The target, a Schlafen AlbA-2 domain-containing protein from Oscillospiraceae: MLDLNHIERCRENNRLEAKLATGGLPESIWETYSSFANTLGGVILLGVEELSDKTLRVQGLLNPEELAEEFWSMANNRRVVNRNILTRDQVRVSEVPGGKIIMIEVPRAARSQLPVYVGSDPFTGSYRRSGDGDYRCSRAEVAFLLKIRDS

The starting design, a 63-residue minibinder: RDDRYRRYRRDKDDKRDYRRRYSLSDLFDEDLTPEEAKATLAFMLQIYKDYFGDLSGFLLFLQ

The predicted pose of the binder on its target:
Amino acid sequence: MLDLNHIERCRENNRLEAKLATGGLPESIWETYSSFANTLGGVILLGVEELSDKTLRVQGLLNPEELAEEFWSMANNRRVVNRNILTRDQVRVSEVPGGKIIMIEVPRAARSQLPVYVGSDPFTGSYRRSGDGDYRCSRAEVAFLLKIRDS
Amino acid sequence: RDDRYRRYRRDKDDKRDYRRRYSLSDLFDEDLTPEEAKATLAFMLQIYKDYFGDLSGFLLFLQ
């Protein structure tokens, strides 16, 4: 369970990713979106820094509403990802100790939505989540997800 | 449109039939380390159970 009042007590894991994003959306956010969608789901925090010792620190976002709108626009852009599986209320600006952050709740994809992938080719753009990392799916893993979808 | 898949080379199924049947041998025919194979298998087992509720049909599904 994520405690927004004590983010410093959290660590990235198979259900949680922190991204600083103070200079805009990192391209890696779409790999994480794909990996959560294809595995168990998870939460992306924007405006939160992972320090070298793996602890999390809230940095805060200057224009979180604009950044959230940018994220939403790109999630709906088929050149960025093949499918937006989110509803708008899963992208929320929150005030927490340390500043304003964005919390993105990525659900696990429904079977018919598998795989969720970056770009136009599921074989190069599908990711899975393992530990605190996003990993490109192998050809076998992509084929498996496609078979799950088509069953 | 189908031509976009030619980039991964002109094998017999150059129309990129993503619906080919998959077998356990496909997992092991990839040049995987034991750790990679274990991770792939764990992922497949987890996904199968998540979408089908149990693992009773898993091995047949891979054929």

The site centred on a helix near the target's C terminus, where A140, A143, F144, L145 and I148 formed a hydrophobic surface. Around it lay the target's T39, E141, K147 and several arginines, including R108, R111 and R128. The binder laid its second helix across this surface, while its third helix also touched target F144. Nothing here was measured at the bench: both the structures and the outcomes are computed predictions.

## Design 1: Y22T+F43T

Two binder aromatics became threonine. Y22, in a loop, had rested on target A143, and F43, in the second helix, on target R128, E141 and L145. The design ranked far lower than the start, which remained the running best.

T22 had no steady partner, and T43 kept only target E141. The binder shifted, losing hydrogen bonds from its E30 and T40. Removing the well-surrounded ring at 43 was probably costly, although the two edits were not separated.

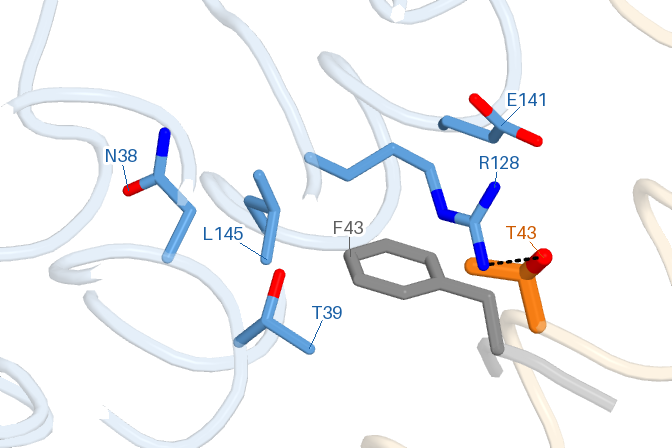
F43T beside target T39, R128, E141 and L145, with the old side chain gray, the new one orange and target residues blue. Only one of the repeated predictions is pictured each time, with dashes for its possible hydrogen bonds; a bond that most other predictions lack is treated as absent in the text.

## Design 2: D50A

Binder D50, in the second helix, had lain against target R108 and formed a salt bridge with it. With alanine there, the design ranked higher and became the running best.

A50 still touched R108, and the binder settled into a new position with its I47 against target T39. An exposed salt bridge often gains little, since both charges are well solvated when apart, and the smaller side chain may have let the helix sit better.

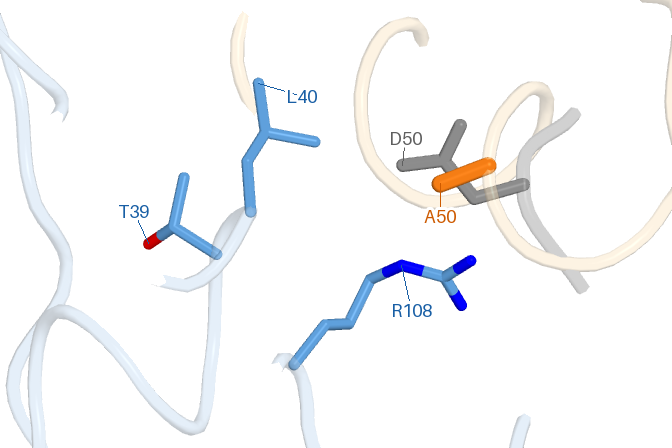
D50A with target T39, L40 and R108.

## Design 3: F28I+I47V

In the binder's first helix, F28 had made no lasting target contact; in the second, I47 had touched target T39 and F144. The pair ranked higher, and both edits joined D50A in the running best.

V47 kept the same partners, while I28 only grazed target A140. The binder moved, bringing its L24 onto target A143 and F144 and its F43 onto F144, as its Y18, Y22 and Q46 lost contacts. Smaller side chains may have allowed a closer fit around F144, but neither edit can be credited alone.

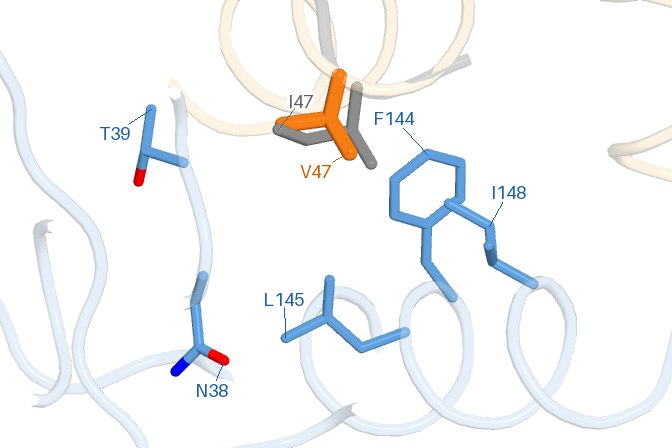
I47V among target T39, F144, L145 and I148.

## Design 4: A39D+F43W

Both edits fell in the binder's second helix. A39 had brushed target R128 and E141, and F43 had nestled among target T39, R128, E141, F144 and L145. This design ranked lower than the running best and was dropped.

D39 formed a salt bridge with target R128 and a hydrogen bond to S130. W43 kept the old ring's partners and hydrogen-bonded to target T39. However, the binder shifted and its M44 left target A140, so accommodating the new side chains may have cost more than their bonds returned.

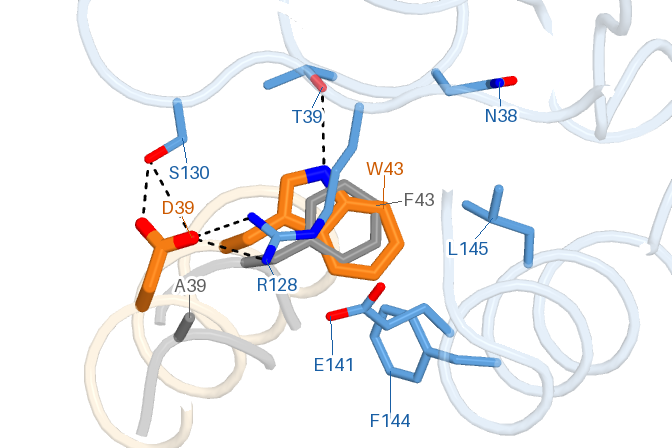
A39D+F43W with target T39, R128, S130, E141 and F144.

## Design 5: R7Q+L27I

Binder R7, in the N-terminal loop, had no stable contact with the target, whereas L27, in the first helix, had leaned on target A140. The result ranked lower, and neither edit was kept.

Q7 remained unengaged and I27 still met A140, but binder L24 lost target A143 and binder F43 lost target F144. Isoleucine branches close to the backbone and may have repositioned the first helix, though its effect was not isolated.

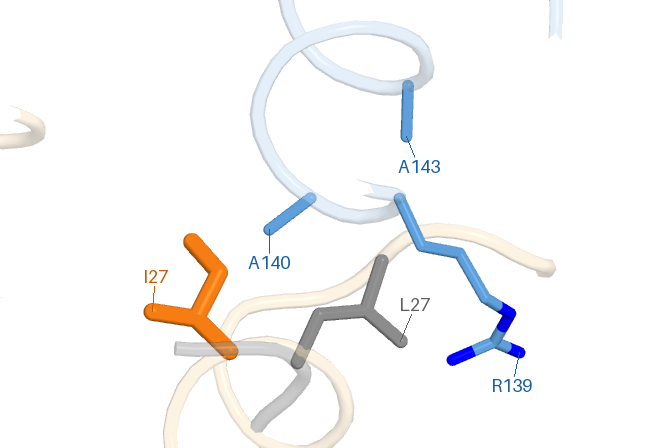
L27I near target R139, A140 and A143.

## Design 6: Y8H

Histidine replaced binder Y8, a loop residue without a regular target partner. The ranking was essentially unchanged, and the running best stood. H8 found no partner either, which probably explains the indifference.

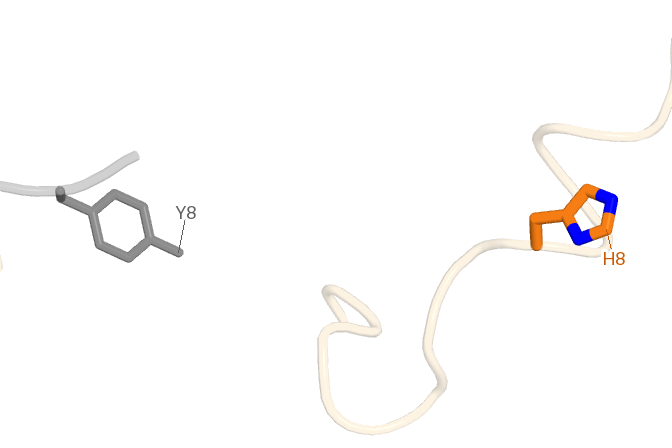
Y8H, with the old binder laid onto the new pose and no target residue close enough to draw.

## Design 7: R7L

This edit exchanged the binder's unengaged R7 for a hydrophobic leucine. It ranked about level with the running best and was not carried forward. L7 also made no persistent contact, suggesting that the charge here contributed little.

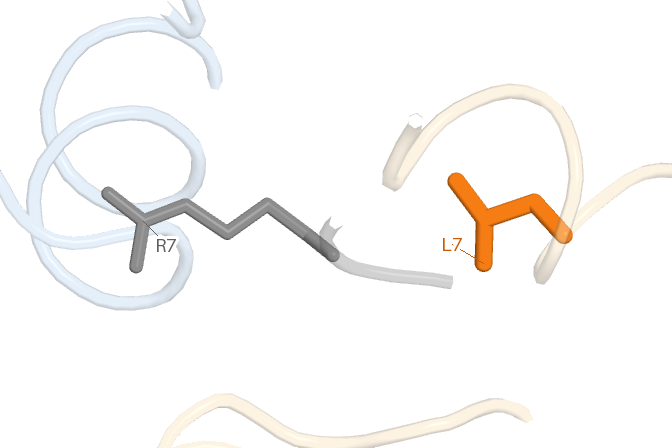
R7L, with the old binder superposed on the new pose and no target residue within drawing range.

## Design 8: L24P

Binder L24, early in the first helix, had covered target A143 and F144. Proline ranked lower, so leucine stayed.

P24 reached only F144, and binder F43 lost its own contact with that ring, although a few contacts appeared elsewhere. Proline probably lacked the reach to span both target residues, and its constrained backbone may also have altered the helix.

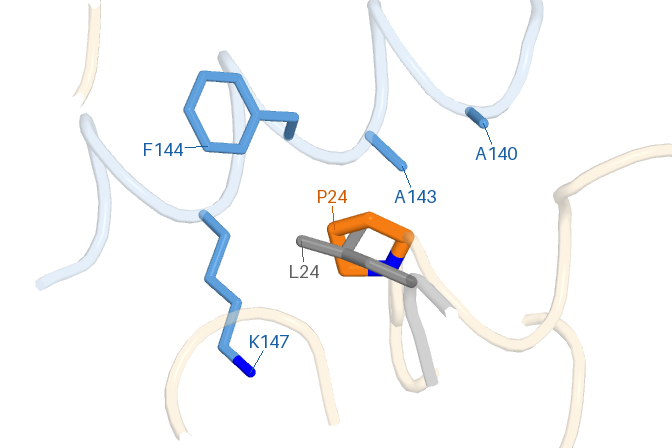
L24P facing target A140, A143, F144 and K147.

## Design 9: F43W

Tryptophan now came alone at binder position 43, where phenylalanine had contacted target T39, R128, E141, F144 and L145. The design ranked lower and was set aside.

W43 again retained those neighbours and added a hydrogen bond to target T39, and again the binder moved, taking its M44 off target A140. The indole seems too bulky to fit without displacing the helix. This edit was therefore unfavourable even without A39D.

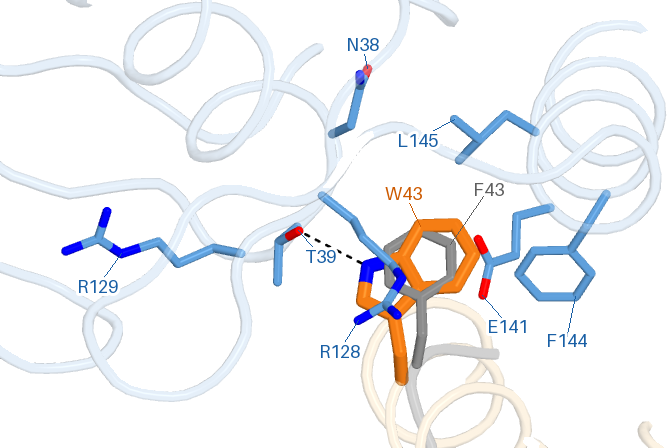
F43W surrounded by target T39, R128, E141, F144 and L145.

## Design 10: T40R+F52W

In the binder's second helix, T40 had touched and hydrogen-bonded to target E141, and F52 had lain against target R111. Enlarging both gave a design that ranked lower, leaving the running best in place.

R40 made a salt bridge with target E141 and a hydrogen bond to S138, while W52 switched to target I148 and S151. Binder L24 came away from target A143 and F144, and binder M44 from target A140. The lost hydrophobic packing plausibly outweighed the gains, and either edit could have caused it.

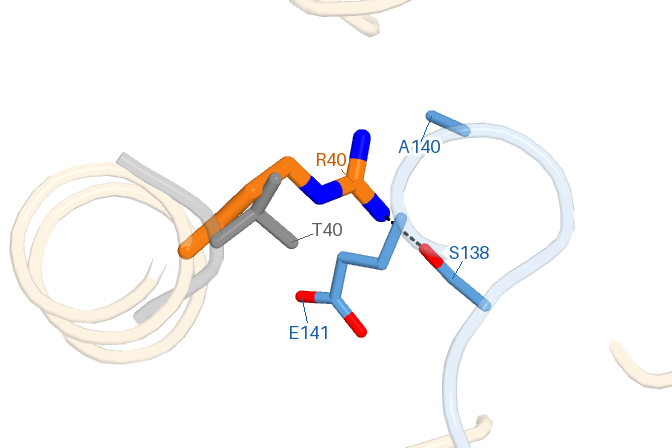
T40R beside target S138, A140 and E141.

## Design 11: Y8E

Glutamate put a negative charge in place of binder Y8, which had no settled contact with the target. The design ranked much the same, and tyrosine was retained. E8 was equally unengaged, consistent with a position outside the interface.

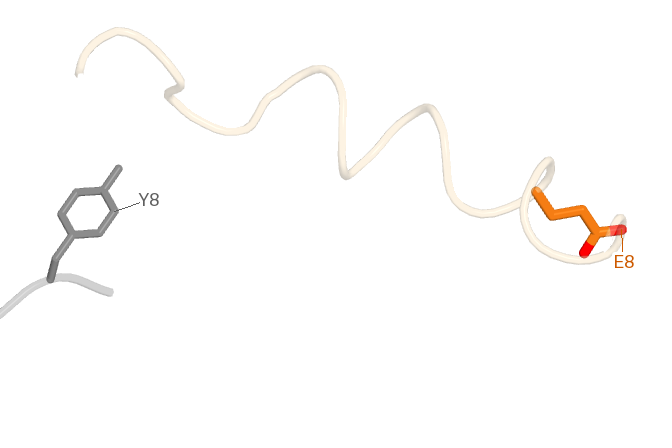
Y8E, with the old binder overlaid on the new pose and no target residue near enough to show.

## Design 12: Y51E

Binder Y51, late in the second helix, had sat among target R108, A109, R111, L114 and I148, hydrogen-bonding to the A109 backbone. Glutamate ranked lower and was not adopted.

E51 formed salt bridges with both arginines and still touched I148, but lost A109 and L114. The binder shifted, its F43 leaving target F144 and its V47 leaving target T39. Complementary charge apparently could not replace a ring filling this partly hydrophobic pocket.

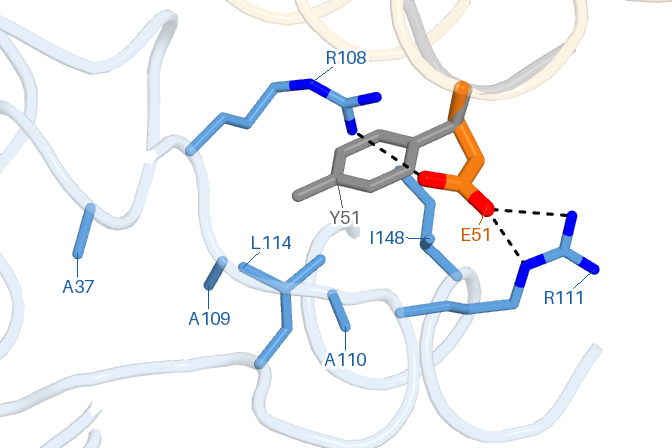
Y51E among target R108, A109, R111, L114 and I148.

## Design 13: R7S+Y51E

The same replacement of binder Y51, in its pocket between target R108, R111, L114 and I148, was paired with serine at the binder's unengaged R7. The combination ranked lower than the running best and was discarded.

S7 had no steady partner, and E51 formed the same salt bridges. This time binder L24 and L27 lost their contacts with the target helix. Given the previous design, the missing ring was the likelier cause.

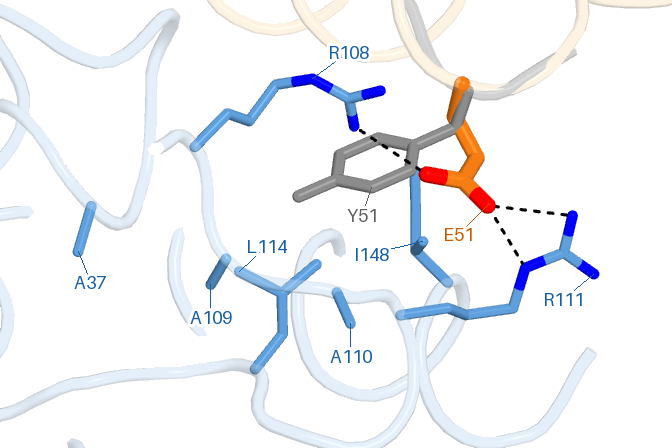
Y51E with target R108, R111, L114 and I148 around it.

## Design 14: L32H+M44F

Binder L32, in a loop, had only skimmed target S138 and A140, while M44, in the second helix, had pressed on target A140 and F144. Together the edits ranked lower, and the running best held.

H32 remained peripheral. F44 kept methionine's partners and added target E141, but neighbouring binder F43 lost target F144. A rigid ring may have crowded a spot suited to flexible methionine, though L32H could also have contributed.

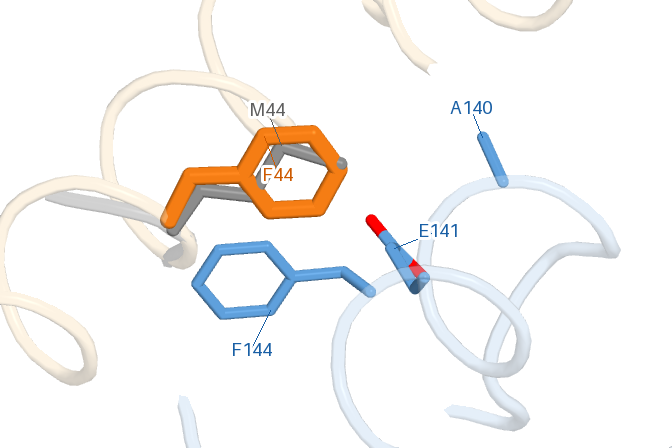
M44F against target A140, E141 and F144.

## Design 15: Y51F

This edit removed just the hydroxyl from binder Y51, the residue that had hydrogen-bonded to the backbone of target A109. The ranking scarcely moved, so the running best kept tyrosine.

F51 lost that bond and its contacts with target R108 and A109, but fitted against target A110, R111, L114 and I148. Set beside Y51E, this suggests that the ring mattered more than the hydrogen bond.

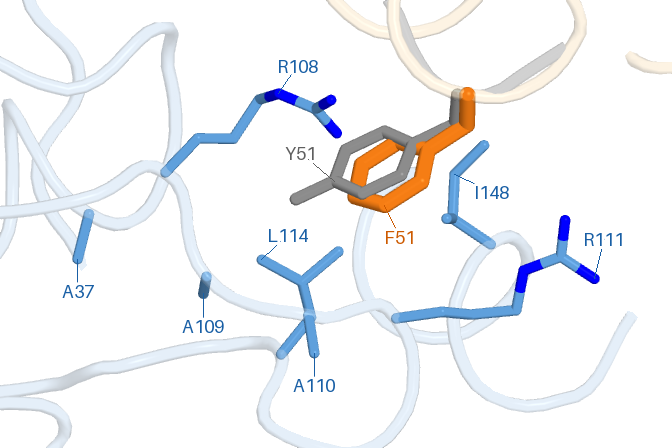
Y51F near target A109, A110, R111, L114 and I148.

## Design 16: R7N+V47M

Asparagine replaced the binder's unpartnered R7, and methionine replaced its V47, which had bridged target T39 and F144. The design ranked lower and was not kept.

N7 made no lasting contact. M47 touched only T39, and as the binder shifted, its F43 lost both T39 and F144. Since position 7 had tolerated leucine, the longer side chain at 47 is the more probable cause, perhaps by propping the helix away from F144.

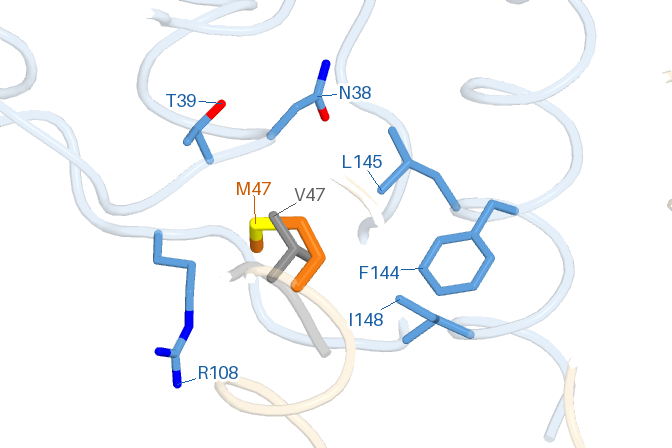
V47M with target T39, R108, F144, L145 and I148.

## What the target wants

The best overall was design 3, carrying F28I+I47V+D50A. It ranked far higher than the start, and its interface was predicted with confidence.

Its sequence: RDDRYRRYRRDKDDKRDYRRRYSLSDLIDEDLTPEEAKATLAFMLQVYKAYFGDLSGFLLFLQ

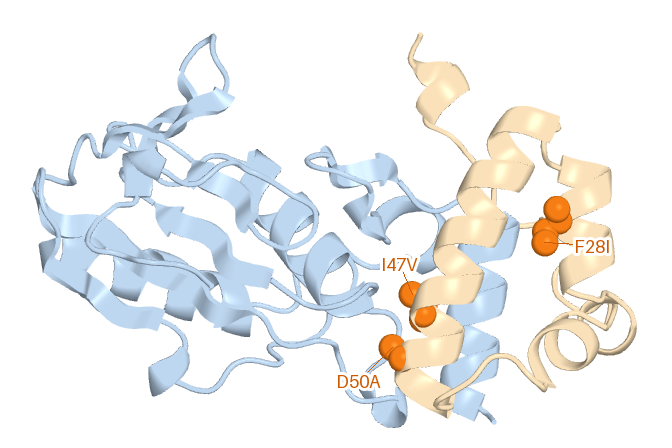
The whole final complex, with the target pale blue, the binder pale orange and side chains that differ from the start as orange spheres.

The predictions favour close hydrophobic packing around target F144, supplied by binder L24, F43, M44, V47 and F61, with L27 on target A140. In the binder, they prefer phenylalanine to tryptophan at 43, leucine to proline at 24, and alanine to aspartate at 50. Position 51 calls for an aromatic ring, with or without a hydroxyl. Valine at 47, isoleucine at 28, leucine at 27 and methionine at 44 also look suitable, though that evidence comes from paired edits.

Polar contacts border this core: binder D31 with target R139, binder T40 with target E141, and the backbone of binder F61 with target K147. None was tested alone, and single edits at binder positions 7 and 8 made little difference. The predictions argue against adding bulk along the second helix or trading its rings for polar side chains. New salt bridges and hydrogen bonds repeatedly appeared in designs that ranked lower, so they are best sought only where the packing on the target helix stays intact.